Mutating a nanobody against TsaE from Phycisphaerae

The surface at issue is a patch of helices and neighbouring loops on TsaE, a tRNA threonylcarbamoyladenosine biosynthesis protein from Phycisphaerae. It mixes acidic and basic side chains with hydrophobic ones and with glycines, which leave the backbone accessible. All structures and binding effects described here were inferred by computation, and none was observed in an experiment.

Target sequence: MESRMTIMNNEQETLDAAINFAKQLTPPAVILLEGELGAGKTCFVRGMCEGLGGDPRQVSSPTFSIMQEYEVVSAGRLVHIDAYRLSGEDELATIGWDELLEDKNVVIAIEWPSRIKNALPPDSLTIQLEHIDIQTRELLINV

Starting nanobody sequence: QVQLQESGGGLVQPGGSLRLSCAASGTILEGNPLGWYRQAPGKERELVASITSLGDPNYAESVEGRFTISRDNVKNTLYLQMNSLKPEDTAMYYCRDFETDSWGQGTQVTVSS

In silico complex, binder last:
Amino acid sequence: MESRMTIMNNEQETLDAAINFAKQLTPPAVILLEGELGAGKTCFVRGMCEGLGGDPRQVSSPTFSIMQEYEVVSAGRLVHIDAYRLSGEDELATIGWDELLEDKNVVIAIEWPSRIKNALPPDSLTIQLEHIDIQTRELLINV
Amino acid sequence: QVQLQESGGGLVQPGGSLRLSCAASGTILEGNPLGWYRQAPGKERELVASITSLGDPNYAESVEGRFTISRDNVKNTLYLQMNSLKPEDTAMYYCRDFETDSWGQGTQVTVSS
Repeated sequence: MESRMTIMNNEQETLDAAINFAKQLTPPAVILLEGELGAGKTCFVRGMCEGLGGDPRQVSSPTFSIMQEYEVVSAGRLVHIDAYRLSGEDELATIGWDELLEDKNVVIAIEWPSRIKNALPPDSLTIQLEHIDIQTRELLINV
Repeated sequence: QVQLQESGGGLVQPGGSLRLSCAASGTILEGNPLGWYRQAPGKERELVASITSLGDPNYAESVEGRFTISRDNVKNTLYLQMNSLKPEDTAMYYCRDFETDSWGQGTQVTVSS
């Protein structure tokens, strides 16, 4: 996947970009969502869920649960991790991280991936979401 | 109030075809993500086909190549064309509008010789 940059002028355009991105995914895949608070990371996961054939309304921030799984059609599941609340990489065993990485039919979306950077697979895909102004976001996809 | 009503179910022999319809009122289906679920006796309800808000279809592996999801925006109706039906396709079929979180009451499909 080549590096691409897209300007998004509202939340719907973020959803649309995520739908189109997820249509091209082949499990297994690990997707790293980078961006400041309010940059649209959870909205991007919602679009990913829809693009994989699932109900996008399932998606919410996994603030207290750290990890949520969503039923989708194009993969066995979409796993959504918010690493912000992890105390470090030592907590990854408690959520079954090694088992997740062995699953050949999973798409994993990780918010705040820098908190666990030493545990991330080398073939992870990075999605950078940056504020431009109140309503505008910049999406950069890096392979 | 949003109402979804399925129709087109029935009894069919293995290898046969059926077309399910889901007519909507109180909402416009165009631009909404939509799905078809099924529930066989004693099993959990499962998503078998969906169409994104952008119009892209997705299918469960068990129905890929046999089922086609589509939408008629003029009639405000979602369809499921089911070909090469098998006994394991026997189930109650439900349509769902994900945007409004609305379900139909279901239509029975029975595949039996």

Residues are numbered sequentially along each chain, without an antibody numbering scheme. The starting nanobody had no reliable modelled position on the target, and it served as the best design so far until a variant replaced it.

1. The first variant changed binder Asp56 to Trp in CDR2, where no contacts could yet be assigned. It scored below the starting design. Exchanging a small acid for a large aromatic ring still left the placement uncertain, so there was no interface from which to read a reason.

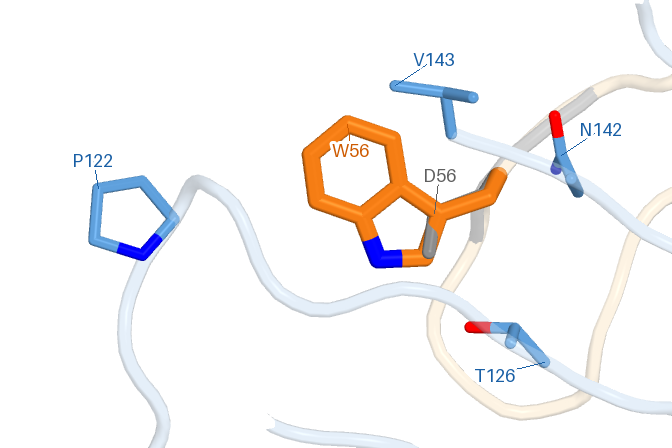
Asp56 to Trp near target Pro122, Thr126, Asn142 and Val143, with the old binder overlaid on the new pose, the old side chain gray, the new one orange and target residues blue. In every panel, a dashed line is a polar contact in that particular model; a bond that most other predictions lack is treated as absent in the text.

2. Binder Asn58 to Gln lengthened a CDR2 amide that likewise had no known partner. This variant was predicted to bind worse than the start. It found no dependable pose, and the mutation was dropped.

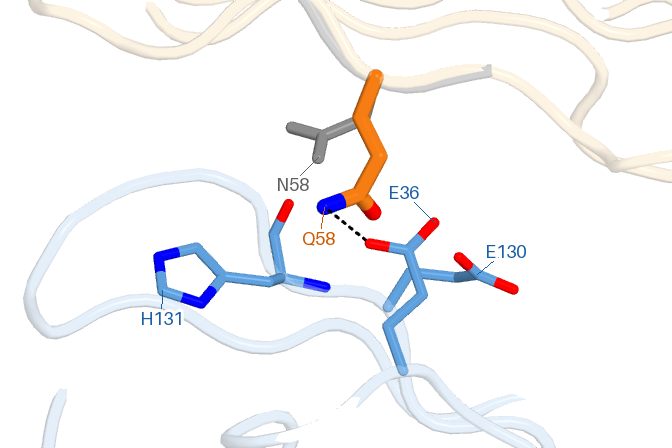
Asn58 to Gln near target Glu36, Glu130 and His131, with the old binder overlaid on the new pose.

3. Binder Ser53, another CDR2 residue without assignable contacts, was changed to Pro. Predicted binding was weaker than for the start. Proline restricts a loop and removes a backbone hydrogen-bond donor, but with the pose still unsettled neither effect could be blamed.

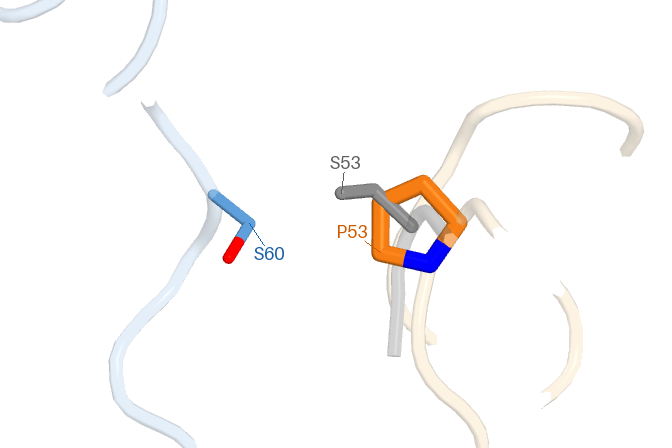
Ser53 to Pro near target Ser60, with the old binder overlaid on the new pose.

4. Binder Asn58 to Ser put a shorter polar side chain at that still unplaced position. The variant scored below the starting design. Its placement also remained doubtful, leaving the decline unexplained.

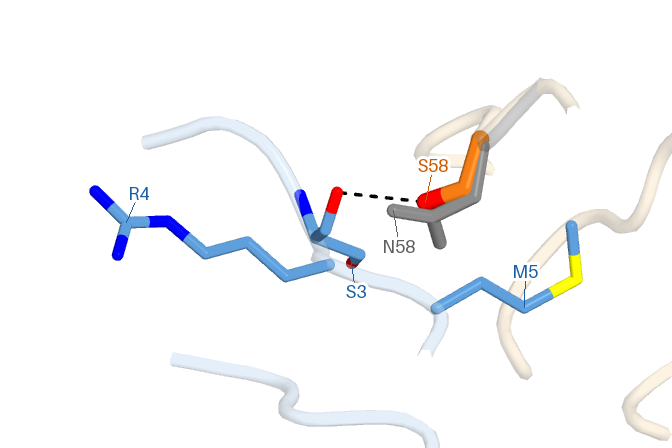
Asn58 to Ser near target Ser3, Arg4 and Met5, with the old binder overlaid on the new pose.

5. Binder Ser53 to Arg replaced the small hydroxyl side chain, which had no established contacts, with a long, positive one. The variant was predicted to bind far more tightly and became the best design so far. A credible pose appeared, in which Arg53 formed a salt bridge and a backbone hydrogen bond with target Glu50, packed against Ile19 and Glu50, and hydrogen-bonded to Gln12. Arginine probably anchored the loop because it combines a stem that can lie along a hydrophobic residue with a tip that pairs with an acid. Neither serine nor proline offers that reach or charge.

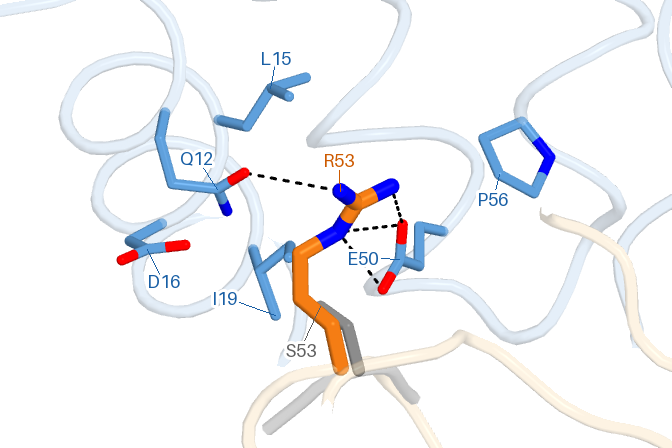
Ser53 to Arg among target Gln12, Leu15, Asp16, Ile19, Glu50 and Pro56.

6. In the Arg53 design, binder Phe98 of CDR3 rested against target Asp55 and Pro56. Changing Phe98 to Gln gave a variant predicted to bind far worse. The nanobody no longer held a reliable position. Aromatic rings stack well against proline, and a flexible polar amide was probably a poor substitute.

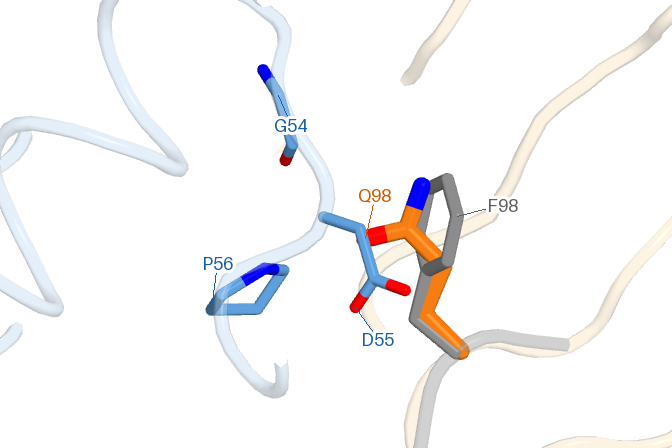
Phe98 to Gln beside target Gly54, Asp55 and Pro56, with the variant overlaid on the earlier pose.

7. Binder Phe98 to Leu kept a hydrophobic side chain at the site of that packing on target Asp55 and Pro56. It scored far below the best design so far. Once more the pose became uncertain, suggesting that hydrophobicity alone was insufficient and that the broad, flat ring mattered.

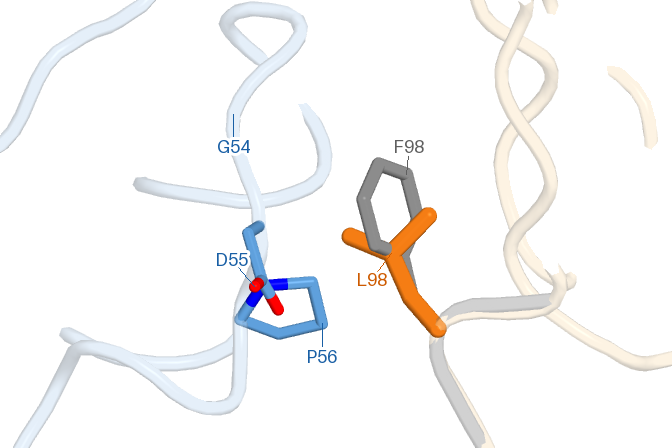
Phe98 to Leu beside target Gly54, Asp55 and Pro56, with the variant overlaid on the earlier pose.

8. Binder Pro33 in CDR1, which lay against target Glu50 and Pro56, was changed to His. Predicted binding was much weaker, and proline stayed. His33 touched the same residues, but its neighbours shifted: binder Phe98 gained a backbone hydrogen bond to target Arg57 while losing its packing on Pro56, and binder Glu99 came close to the like charge of target Glu50. The bulkier histidine may have disturbed the fit of CDR3.

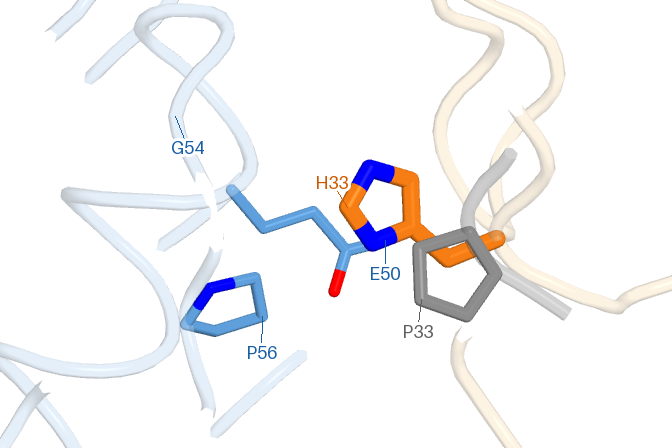
Pro33 to His beside target Glu50, Gly54 and Pro56.

9. Binder Leu54 to Lys altered a CDR2 residue that packed on target Asp16 and Ile19. The variant was predicted to bind far more weakly and was discarded. It had no dependable pose. Although lysine could in principle pair with Asp16, hydrophobic cover for Ile19 appeared to matter more.

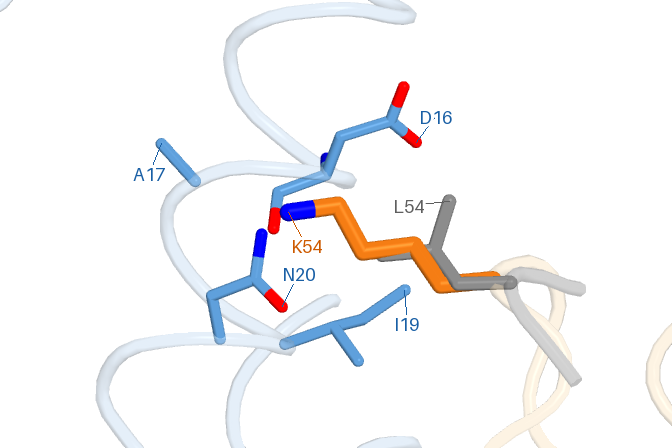
Leu54 to Lys beside target Asp16, Ala17, Ile19 and Asn20, with the variant overlaid on the earlier pose.

10. Binder Phe98 to Trp enlarged the ring lying on target Asp55 and Pro56. This variant scored above the best design so far and took its place, carrying Arg53 and Trp98 forward. Trp98 kept the packing, extended it to target Gly54 and made a backbone hydrogen bond to Arg57, while binder Asn58 lost its packing on Val73. The wider indole probably covered more of the target loop, consistent with the preference for a ring suggested by glutamine and leucine.

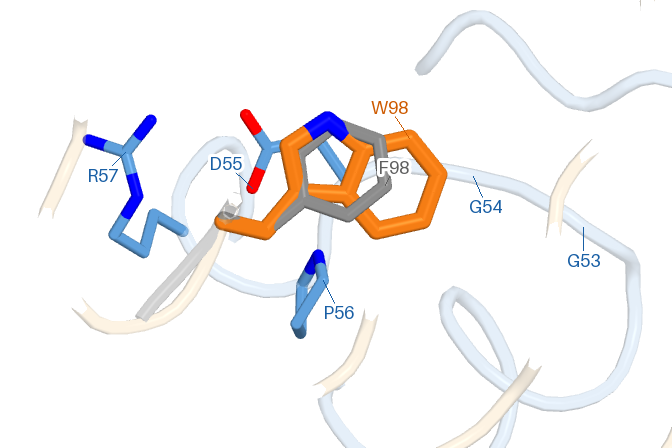
Phe98 to Trp against target Gly53, Gly54, Asp55, Pro56 and Arg57.

11. One variant combined binder Ser50 to Thr, Asp56 to Ser and Asn58 to Gly, all in CDR2. Ser50 had packed on target Gly53, Asp56 had packed and formed a salt bridge with Lys23, and Asn58 had touched Gly53 and hydrogen-bonded to Ser74. The combination was predicted to bind worse and was not kept. Thr50 added packing on target Val73, Ser56 still touched Lys23, Gly58 only grazed Lys23 and Val73, and binder Pro57 gained a backbone hydrogen bond to Lys23. However, the salt bridge to Lys23 disappeared, as did one between binder Arg96 and target Asp55. Those losses may explain the decline, though no single mutation could be held responsible.

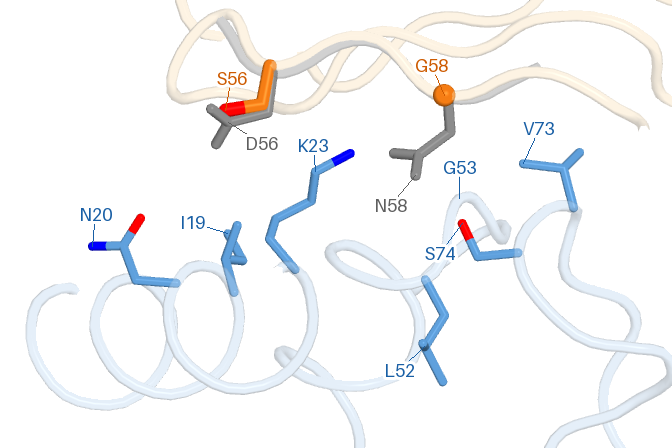
Asn58 to Gly and Asp56 to Ser near target Ile19, Asn20, Lys23, Gly53, Val73 and Ser74.

12. Binder Ile28 to Thr, Asn58 to Val and Glu99 to Tyr were made together. Ile28 in CDR1 had no lasting target contact, Asn58 met target Gly53 and Ser74, and Glu99 in CDR3 only brushed Arg57. The variant scored far below the best design so far. Thr28 remained clear of the target, Tyr99 still just brushed Arg57, and Val58 packed on Gly53 and Val73 without the hydrogen bond to Ser74. Such modest contact changes did not account for so large a fall.

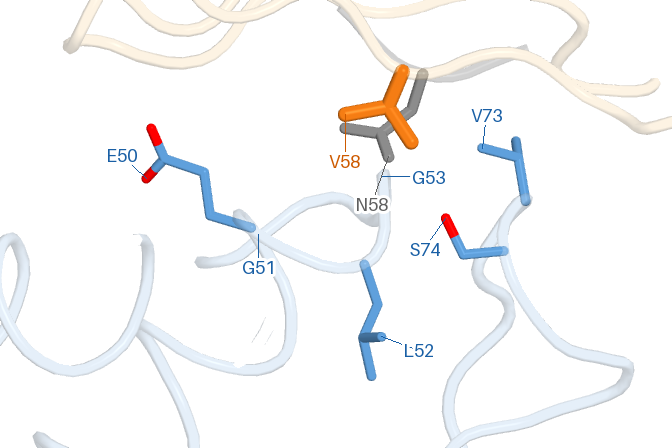
Asn58 to Val near target Glu50, Gly51, Leu52, Gly53, Val73 and Ser74.

13. In CDR3, binder Arg96 to Phe was combined with Glu99 to Asp and Asp101 to Thr. Arg96 had formed a salt bridge with target Asp55, Glu99 had grazed Arg57, and Asp101 had both packed and paired with Arg57. The result was predicted to bind far more weakly, and all three mutations were dropped. Phe96 and Thr101 packed on Arg57, Asp99 made no stable contact, and binder Asn58 regained packing on Val73. Both CDR3 salt bridges were gone, suggesting that packing could not replace complementary charges on this loop, although the mutations were not tested separately.

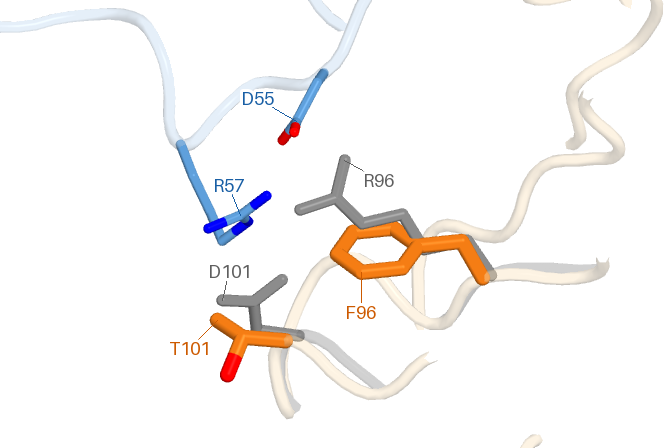
Arg96 to Phe and Asp101 to Thr beside target Asp55 and Arg57.

14. Binder Leu54 to Phe placed an aromatic ring where leucine had packed on target Asp16 and Ile19. It scored about level with the best design so far, which was retained. Phe54 kept that packing and reached target Asn20. Elsewhere, binder Leu47 gained a backbone hydrogen bond to Glu71, Ser50 bonded to the backbone of Gly53 and Asn58 packed on Val73, while Arg53 lost its hydrogen bond to Gln12. Either hydrophobic side chain seemed to suit position 54, and the added contacts brought no clear predicted gain.

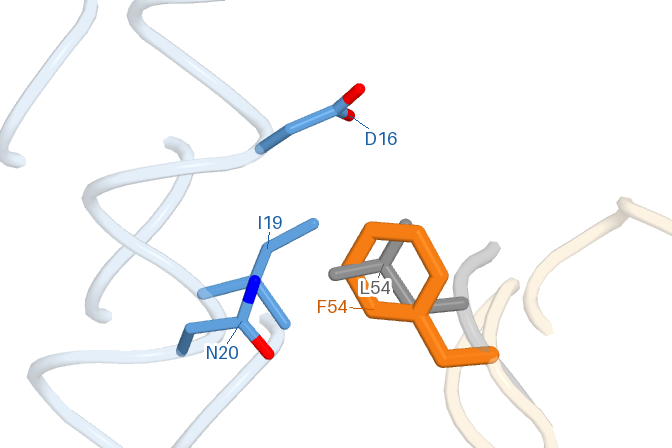
Leu54 to Phe beside target Asp16, Ile19 and Asn20.

15. Binder Thr52 to Lys, Asp56 to Pro and Trp98 to Asp came as a set. Thr52 in CDR2 had packed on target Ile19 and Glu50, Asp56 had paired with Lys23, and Trp98 had covered Gly54 through Pro56 and bonded to Arg57. Predicted binding was far worse, and the set was rejected. No reliable pose remained. Removing the ring at 98 fitted the earlier losses there, but crowding by Lys52 or the missing charge at 56 could also have contributed.

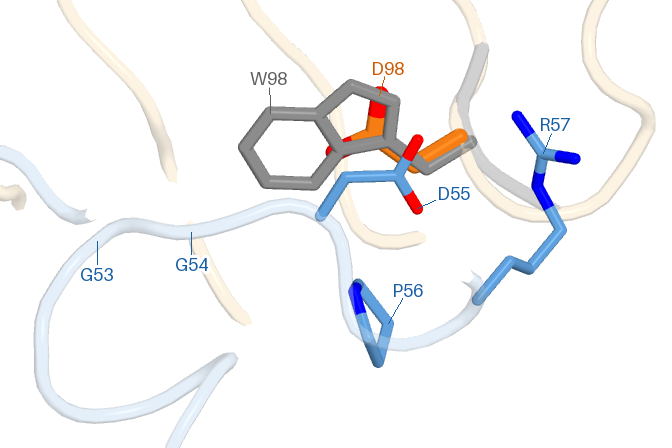
Trp98 to Asp beside target Gly53 through Arg57, with the variant overlaid on the earlier pose.

16. Binder Leu54 to Phe was joined by Asn58 to Gly and Tyr59 to Thr in CDR2. Leu54 had packed on target Asp16 and Ile19, Asn58 had met Gly53 and Ser74, and Tyr59 had only skimmed Val73. The variant was predicted to bind better and became the best design so far, keeping all three mutations. Phe54 packed on Asp16 and Ile19, while Gly58 and Thr59 made only glancing contact with Val73. Binder Leu47, in the framework, gained packing and a backbone hydrogen bond with Glu71, Ser50 bonded to the backbone of Gly53, and Arg53 lost its bond to Gln12. Smaller residues at 58 and 59 may have let the nanobody settle closer. Yet similar hydrogen bonds had appeared with Phe54 alone, without benefit, and Gly58 had been part of a weaker-scoring set, so the credit belonged to the combination.

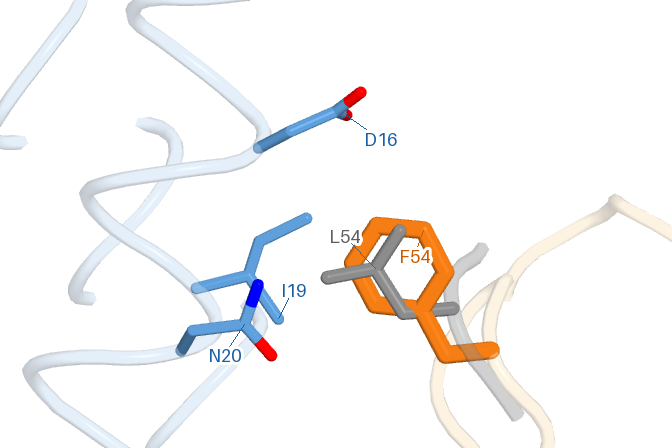
Leu54 to Phe, as part of the combined variant, beside target Asp16, Ile19 and Asn20.

17. Binder Trp98 to Lys exchanged the ring covering target Gly54, Asp55 and Pro56, at a residue also bonded to Arg57, for a flexible positive chain. The variant scored far below the best design so far, so tryptophan stayed. The pose was again uncertain. Any attraction to Asp55 apparently could not make up for the lost flat surface, and nearby target Arg57 may have repelled the lysine.

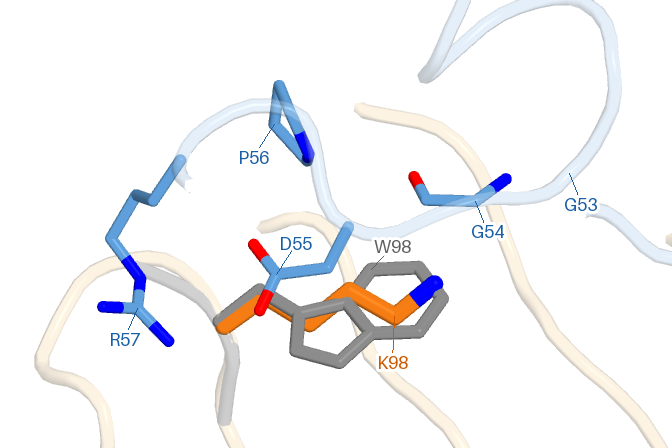
Trp98 to Lys beside target Gly53 through Arg57, with the variant overlaid on the earlier pose.

The best design overall was variant 16, carrying Ser53 to Arg, Leu54 to Phe, Asn58 to Gly, Tyr59 to Thr and Phe98 to Trp. It was predicted to bind far more tightly than the start, with a confidently modelled interface.

Final nanobody sequence: QVQLQESGGGLVQPGGSLRLSCAASGTILEGNPLGWYRQAPGKERELVASITRFGDPGTAESVEGRFTISRDNVKNTLYLQMNSLKPEDTAMYYCRDWETDSWGQGTQVTVSS

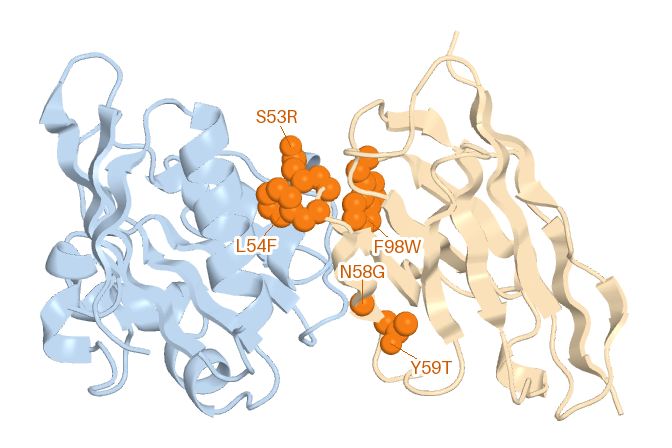
The whole final complex, with the target pale blue, the binder pale orange and the side chains that differ from the start as orange spheres.

For this target, the predictions favored two anchors. One was a long, positive side chain at binder position 53, with arginine lying along target Ile19 and pairing with Glu50. The other was a broad aromatic ring at binder position 98, preferably tryptophan, spread over target Gly54, Asp55 and Pro56. Around them, they favored hydrophobic leucine or phenylalanine at binder position 54 against target Asp16 and Ile19, and compact Pro33 against Glu50 and Pro56. Binder Thr52, Ser50 and Leu47 completed the modelled interface, at target Ile19 and Glu50, at Gly53, and at Glu71 through Val73, respectively.

On the less direct evidence of combined mutations, the predictions also favored keeping binder Asp56 opposite target Lys23, Arg96 opposite Asp55 and Asp101 opposite Arg57, even though Arg96 lay near the like charge of Arg57. Glycine at binder position 58 and threonine at 59 helped as a set with Phe54. The changes to avoid, by the same predictions, were a nonaromatic residue at 98, lysine at 54, histidine at 33, and trading the salt bridges for packing alone.